How does a binder get a grip on a surface made mostly of loops? The site here, near the N-terminus of a gamma carbonic anhydrase family protein from Actinomycetota, mixes prolines and other nonpolar side chains with polar groups and stretches of backbone. Covering the nonpolar parts can pay off, but any polar group buried along the way needs a partner to replace the water it loses.

The target: MAVYALGDQVPDLHPSAYVHPQATVIGSVVLGAGASVWPGAVLRGDYGTITVGARTSVQDGTVVHTRRYATGLTLLRS

The starting binder, a nanobody: EVQLVESGGGLVQPGGSLRLSCAASDYLDSSYVVGWYRQAPGKGREFVAAITYRGRTDYADSVKGRFTISRDNSKNTVYLQMNSLRAEDTAVYYCAARRITSITFKYWGQGTQVTVSS

Co-folded model of the target and the binder:
């Protein structure tokens, strides 16, 4: 399974979002409508929230995680 | 392996309401998206609504404000409340599910007929 809770922090996916089986989504991650996460990508929202905007593709091998002092990240479609 | 069974279809007058239910053979946890599609005679299947385990929803524009998808996780059941029904809502309604790691809906019910007629 490519999507994991981190304690009470559970990923929140729009019904049209897609997560490839070889991608990893952990904790406080929000995926917007038509968002996708591709092989080898890692999104880990532990200290804060990672938001992937609508129709935004998180490309192969992309690694994003929050840090203690930088608690919010938003990824937008390019 | 996941089996879906729809119920609640029938004949209703325009402006009326129906509530469809979709029961699943396996527990549909957070790894699934569940939705409703419909197919009128001679047309392709059309998206109606979808819901995630956490309750995020999506609707086709043609049903927004009239239909409400919901789920009861304790009963492993997804519902479609259809209000203000119109003749163009006449179709076979299918419950469908996909894993979030699948691009396509792979689990389909047999369908339940909804007919809106005077």
């Amino acid at each position: 399974m490519a999507v994991y809770a981190l304690g009470d922090q559970v990923p929140d996916l729009h019904p049209s979002a897609y997560v490839h089986p070889q991608a990893t989504v952990i904790g406080s991650v929000v995926l917007g409508a038509g968002a996708s996460v591709w092989p080898g990508a890692v999104l880990r929202g532990d200290y804060g929230t990672i938001t992937v905007g609508a129709r935004t593709s998180v490309q192969d091998g992309t690694v994003v995680h929050t840090r203690r002092y930088a608690t919010g990240l938003t990824l937008l479609r390019s | 392996e996941v089996q879906l069974v729809e119920s609640g279809g029938g004949l209703v007058q325009p402006g009326g309401s129906l509530r469809l239910s979709c029961a699943a053979s396996d527990y549909l946890d957070s790894s699934y998206v569940v939705g409703w599609y419909r197919q009128a005679p001679g047309k392709g299947r059309e998206f109606v609504a979808a819901i995630t385990y956490r309750g995020r929803t999506d609707y086709a524009d043609s049903v927004k404000g009239r239909f409400t998808i919901s789920r009861d996780n304790s009963k492993n059941t997804v519902y479609l409340q259809m209000n203000s029904l119109r003749a163009e809502d006449t179709a076979v309604y299918y419950c469908a599910a996909r894993r979030i790691t699948s691009i396509t809906f792979k689990y389909w019910g047999q369908g339940t007929q909804v007919t809106v007629s005077s």

Residues are numbered sequentially along each chain, with no antibody numbering scheme. All structures here are computed, and each edit's effect is inferred from those models rather than measured. Every variant is built on, and compared with, the best design so far, called the template.

## Position 51: proline

Q: In what direction, if any, is I51P predicted to move binding to the target?

A: Sharply downward. The binder's Ile51, in CDR2, only grazes the target's Pro15, and with proline there the complex cannot be modelled reliably. So little contact is at stake that the cause probably lies within the nanobody. Proline lacks a backbone NH and restricts the chain's angles, which could distort CDR2.

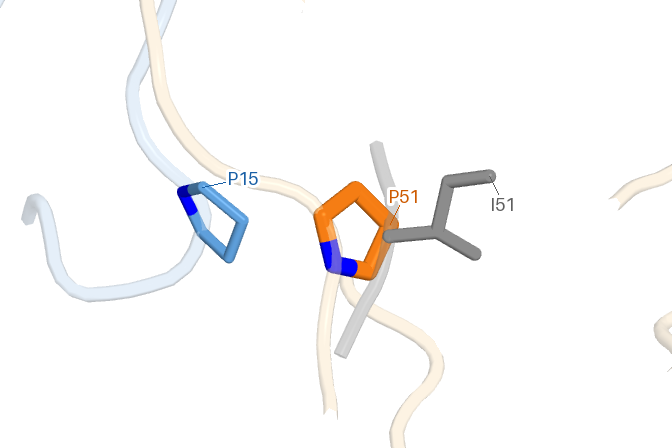
I51P near the target's Pro15, with the variant laid onto the template's pose, the old side chain gray, the new one orange and the target blue. Here and below, any dashes link polar atoms that lie close in one sampled model; some don't hold up in repeat predictions, and the text doesn't count them.

## Position 101: histidine

Q: Judge the T101H variant: does predicted binding drop?

A: Yes, it drops. The binder's Thr101, in CDR3, rests against the target's Pro21, whereas the histidine variant has no dependable placement on the target. An imidazole ring may be too bulky for this spot, or a poor substitute for threonine's hydroxyl.

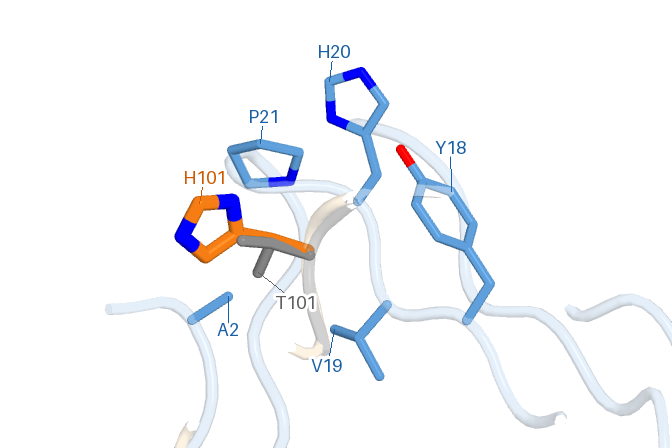
T101H with the target's Ala2 and Tyr18 through Pro21.

## Position 102: glycine

Q: A colleague expects S102G to bind more poorly than the template. Do the predictions agree?

A: No, predicted binding is comparable. The binder's Ser102, in CDR3, just brushes the target's Tyr18, and glycine does the same. The serine side chain seems to contribute little, and the template keeps it.

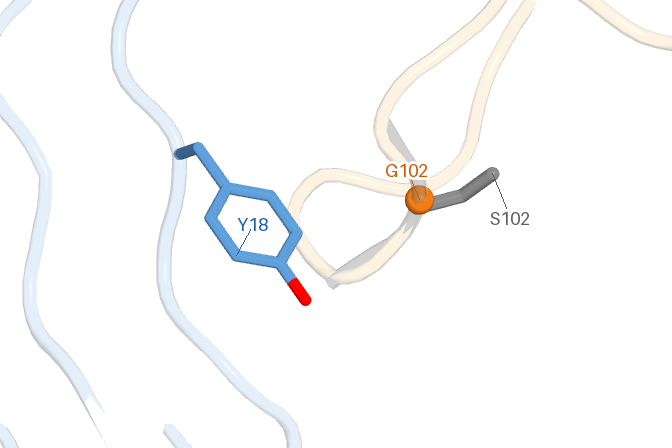
S102G beside the target's Tyr18.

## Position 102: aspartate

Q: Which way, if at all, does S102D shift predicted binding?

A: Upward. Like serine, the binder's Asp102 makes only glancing contact with the target's Tyr18, so the contacts don't explain the gain. The carboxylate might influence the shape of CDR3 or the local electrostatics, but that is conjecture. S102D joins the template.

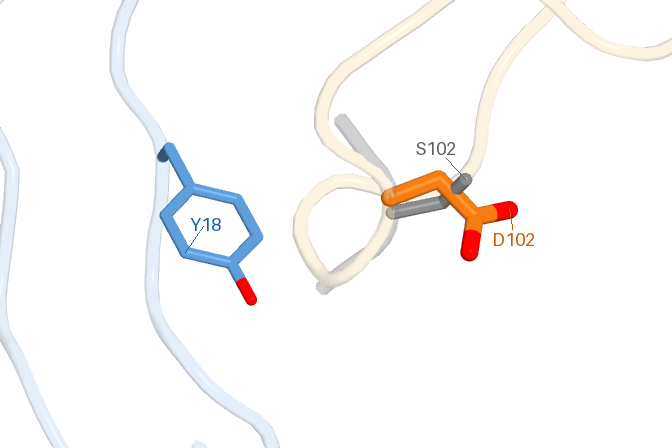
S102D beside the target's Tyr18.

## Position 56: valine

Q: Does modelled binding fall with R56V?

A: Yes, it falls. The binder's Arg56, in CDR2, forms a salt bridge with the target's Asp12, hydrogen-bonds to the backbone of Asp12 and Leu31, and lies along the stretch from Asp12 to Pro15. Valine keeps only the contact with Pro15. Short and uncharged, it has neither arginine's reach nor its hydrogen-bond donors, which likely accounts for the loss.

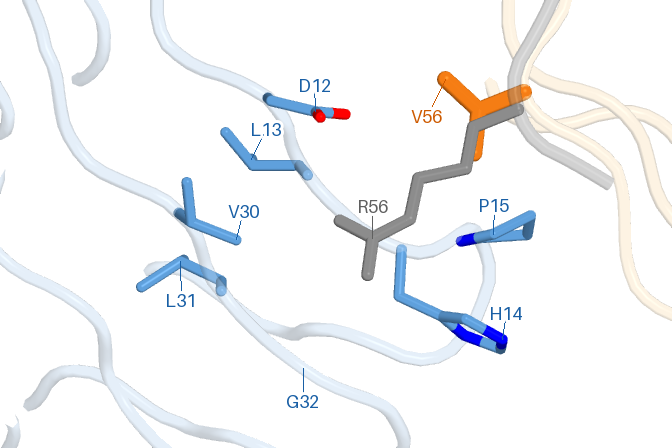
R56V with the target's Asp12 through Pro15 and Val30 through Gly32.

## Position 98: asparagine

Q: Is it true, as my colleague thinks, that R98N is predicted to bind more poorly than the template?

A: Yes, and by a wide margin. The binder's Arg98, in CDR3, hydrogen-bonds to the backbone of the target's Pro15 and Ala17. With asparagine, no trustworthy complex emerges. An amide can donate hydrogen bonds too, but this one is neutral and sits on a much shorter arm, so it probably cannot stand in.

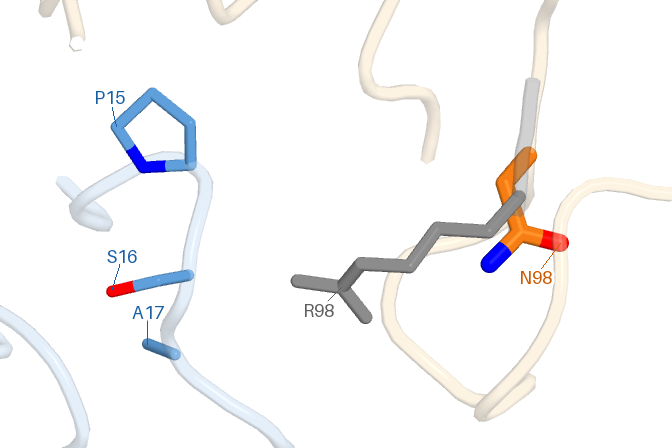
R98N with the target's Pro15, Ser16 and Ala17.

## Position 54: isoleucine

Q: Where does R54I send predicted binding: up, down or nowhere?

A: Nowhere; it stays about level. The binder's Arg54, in CDR2, leans on the target's Val10, while isoleucine touches Asp12 instead. This arginine makes no salt bridge or hydrogen bond to the target in the current template, which may be why its charge is dispensable. Arg54 stays.

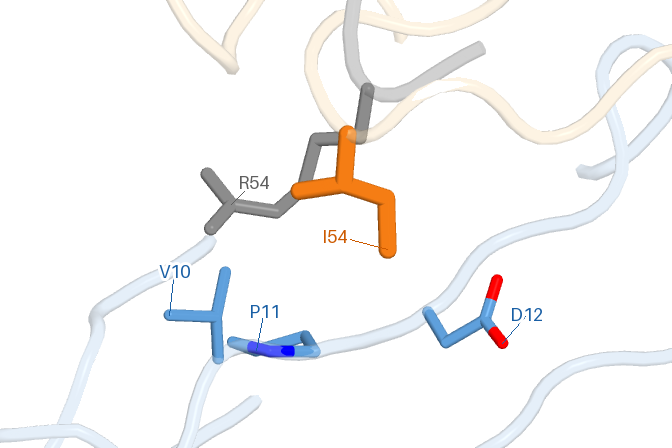
R54I with the target's Val10, Pro11 and Asp12.

## Position 56: phenylalanine

Q: Consider R56F: does computed binding drop?

A: Yes, steeply. Phenylalanine cannot reproduce the salt bridge from the binder's Arg56 to the target's Asp12, or its hydrogen bonds to the target's backbone, and the variant's position on the target becomes uncertain. Valine gives up the same polar chemistry at a smaller cost, so the rigid ring may add a problem of fit.

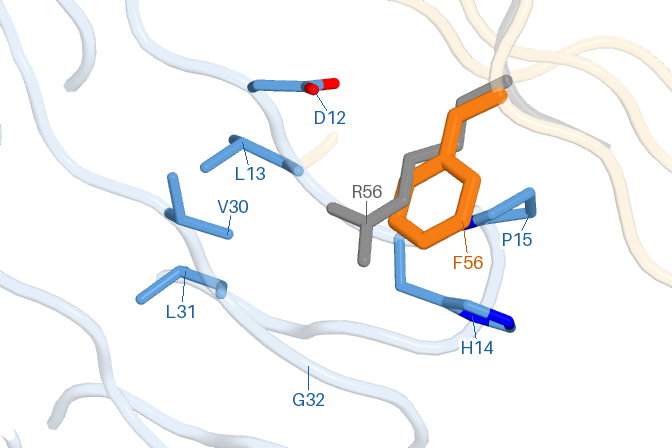
R56F with the target's Asp12 through Pro15 and Val30 through Gly32.

## Position 101: alanine

Q: My colleague suspects that T101A weakens binding relative to the template. Is that the prediction?

A: Yes, predicted binding is far weaker. Where the binder's Thr101 meets the target's Pro21, alanine leaves no reliable picture of the interface. Since both a larger and a smaller residue lose ground, excess bulk cannot be the whole story. Alanine removes a hydroxyl and a methyl group, and either could matter.

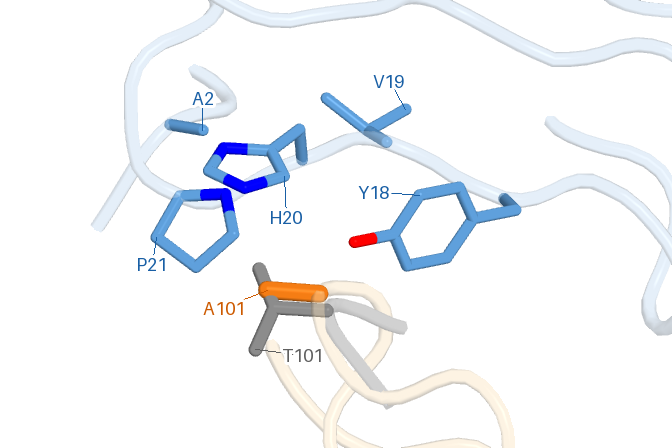
T101A with the target's Ala2 and Tyr18 through Pro21.

## Position 98: valine

Q: In what direction, if any, would R98V move modelled binding?

A: A long way down. Valine's side chain cannot donate the hydrogen bonds that the binder's Arg98 makes to the backbone of the target's Pro15 and Ala17, and the model settles on no convincing arrangement. Together with asparagine, this suggests that the position needs both length and donors.

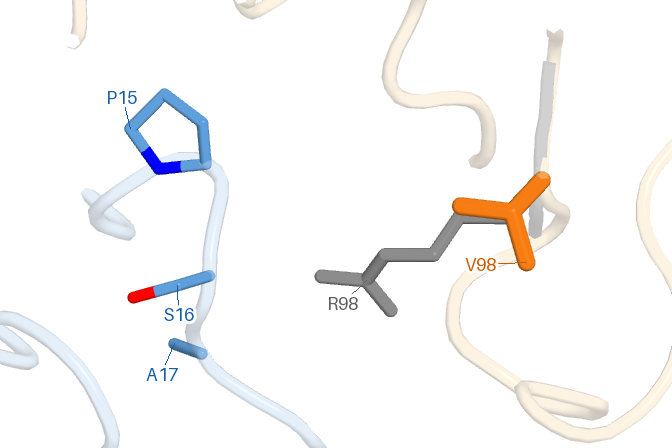
R98V, laid onto the template's pose, with the target's Pro15, Ser16 and Ala17.

## Position 101: serine

Q: Judge T101S: is binding predicted to drop?

A: No, it holds steady. The binder's Ser101 preserves the contact with the target's Pro21. Elsewhere, the binder's Thr52 gains contact with the target's Leu13 and a hydrogen bond to its backbone, and the binder's Tyr53 meets the target's Val10. Meanwhile the binder's Arg56 loses its hydrogen bond to the target's Leu31, and its Ile103 leaves the target's Tyr18.

Serine and threonine share a small hydroxyl-bearing side chain that alanine and histidine lack. That looks like the useful feature, although no hydrogen bond from it to the target appears. The template retains Thr101.

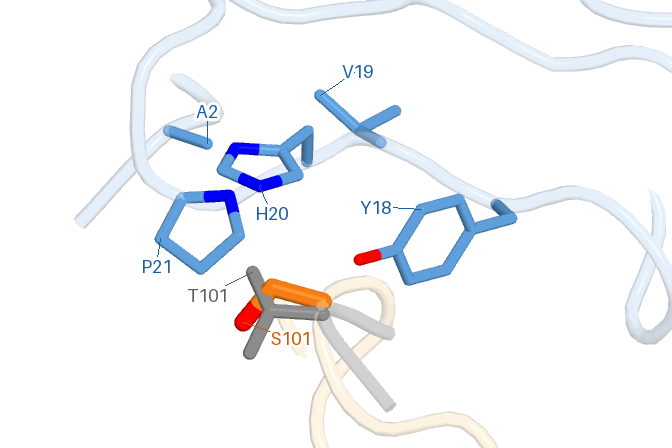
T101S with the target's Ala2 and Tyr18 through Pro21.

## Position 57: valine

Q: Would my colleague be right to expect poorer binding from T57V?

A: No, the two are predicted to bind about equally. The binder's Thr57, in CDR2, skims the target's His14 and Pro15, as does valine. The edit trades a hydroxyl for a methyl while keeping the shape, so this hydroxyl appears to do little. The template is unchanged.

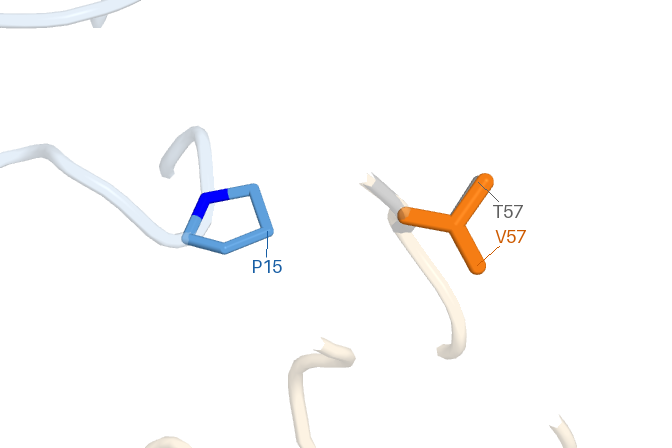
T57V near the target's Pro15.

## Position 50: phenylalanine

Q: What does A50F do to predicted binding?

A: It lowers it greatly. The binder's Ala50, at the start of CDR2, sits against the target's Pro15, and the phenylalanine variant yields no credible docked structure. Aromatic rings often pair well with proline, but they need room. Where a methyl group already reaches the target, a ring probably crowds it out.

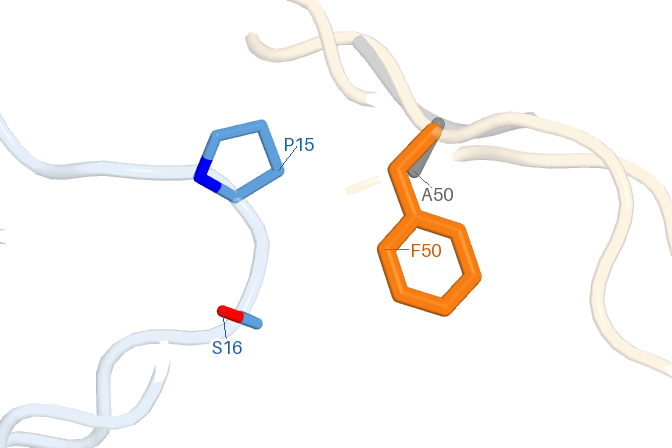
A50F with the target's Pro15 and Ser16.

## Position 100: phenylalanine

Q: Does predicted binding decline in the I100F variant?

A: No, it climbs. The binder's Ile100, in CDR3, contacts the target's Val3 and Leu13 and makes a backbone-to-backbone hydrogen bond with Val19. Phenylalanine keeps that bond and the Leu13 contact, and exchanges Val3 for Ala17. Over in CDR2, the binder's Arg54 gains a hydrogen bond to the backbone of the target's Val10 and a contact with Asp12.

The broad ring may fill this nonpolar patch better, though the adjustment at Arg54 could contribute too. I100F joins S102D in the template.

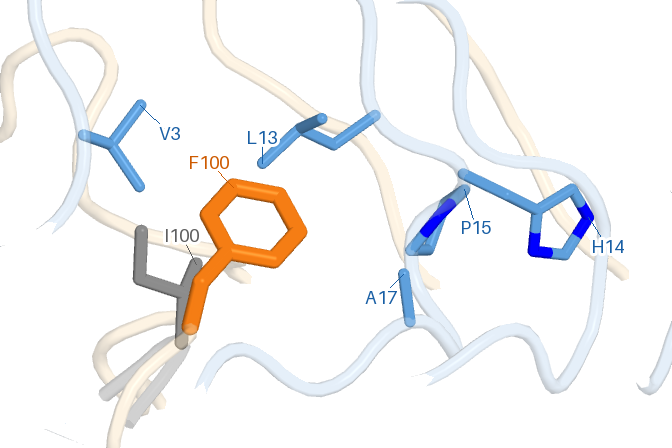
I100F with the target's Val3, Leu13, His14, Pro15 and Ala17.

## Position 57: serine

Q: A colleague thinks T57S should bind less well than the template. Do the models bear that out?

A: No, modelled binding is much the same. The binder's Ser57 keeps threonine's faint contact with the target's Pro15 and lets go of His14. With either the hydroxyl or the methyl expendable, this side chain seems peripheral to the interface. Thr57 remains.

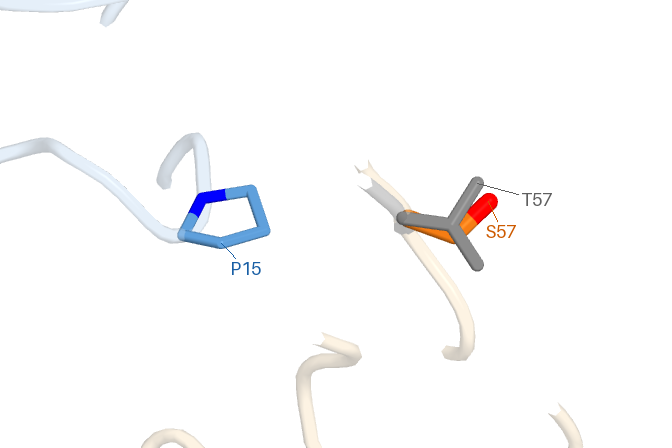
T57S near the target's Pro15.

## Position 33: isoleucine

Q: In what direction, if any, is V33I expected to move binding?

A: Strongly downward. The binder's Val33, in CDR1, presses against the target's Pro15, and so does isoleucine, so the contacts alone don't explain the drop. The binder's Ala50, Thr52, Arg56 and Asp58 also surround that proline, and the fit may be too snug for even one extra carbon.

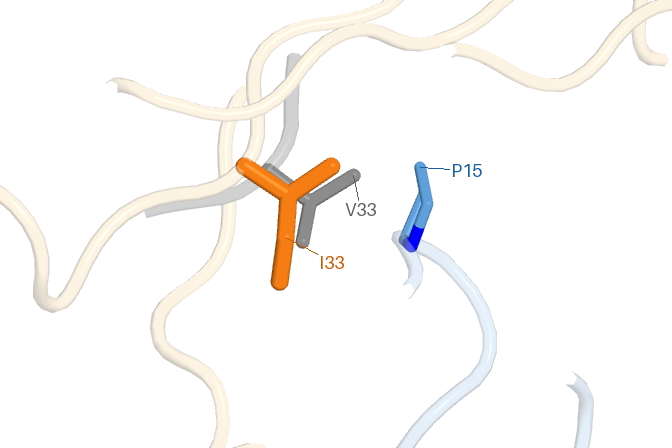
V33I beside the target's Pro15.

## Position 30: phenylalanine

Q: Judge the S30F variant: does predicted binding drop?

A: No, it rises. The binder's Ser30, in CDR1, has no consistent contact with the target. Phenylalanine reaches the target's Val3, Tyr4, Ala5, Val10 and Pro11, and the binder's Arg56 picks up packing against the target's Asp12. The ring appears to cover a largely nonpolar patch that serine is too short and polar to use. S30F is carried forward.

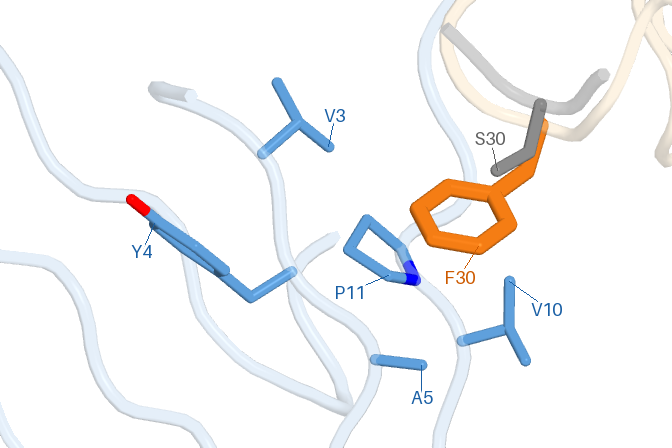
S30F with the target's Val3, Tyr4, Ala5, Val10 and Pro11.

## What this target wants

The best design combines S102D, I100F and S30F. It is predicted to bind far better than the starting nanobody, and its interface is modelled with confidence.

Its sequence: EVQLVESGGGLVQPGGSLRLSCAASDYLDFSYVVGWYRQAPGKGREFVAAITYRGRTDYADSVKGRFTISRDNSKNTVYLQMNSLRAEDTAVYYCAARRFTDITFKYWGQGTQVTVSS

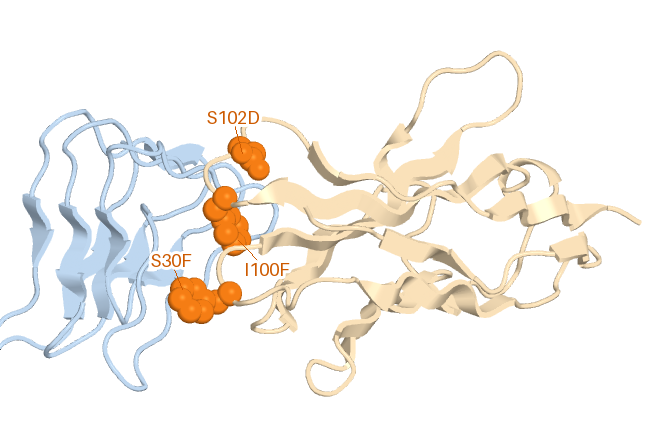
The whole final complex, with the target pale blue, the binder pale orange and the side chains that differ from the start as orange spheres.

The predictions favor a close fit around the target's Pro15, with the binder's Val33 and Ala50 left small. They also favor long, positively charged hydrogen-bond donors at binder positions 56 and 98. Arg56 engages the target's Asp12 and the backbone of Leu31, while Arg98 holds the backbone of Pro15 and Ala17.

Aromatic bulk is favored where there seems to be nonpolar surface to spare. The binder's Phe30 covers the patch around the target's Val3, Tyr4 and Val10, and its Phe100 sits against Leu13 while its backbone pairs with that of Val19. Binder position 101, next to the target's Pro21, does best with threonine or serine. Aspartate is preferred at 102 for reasons the contacts leave open, and positions 54 and 57 tolerate the substitutions tried.

The models argue against enlarging binder residues 33 or 50, replacing Arg56 or Arg98 with shorter neutral side chains, putting alanine or histidine at 101, and introducing proline at 51.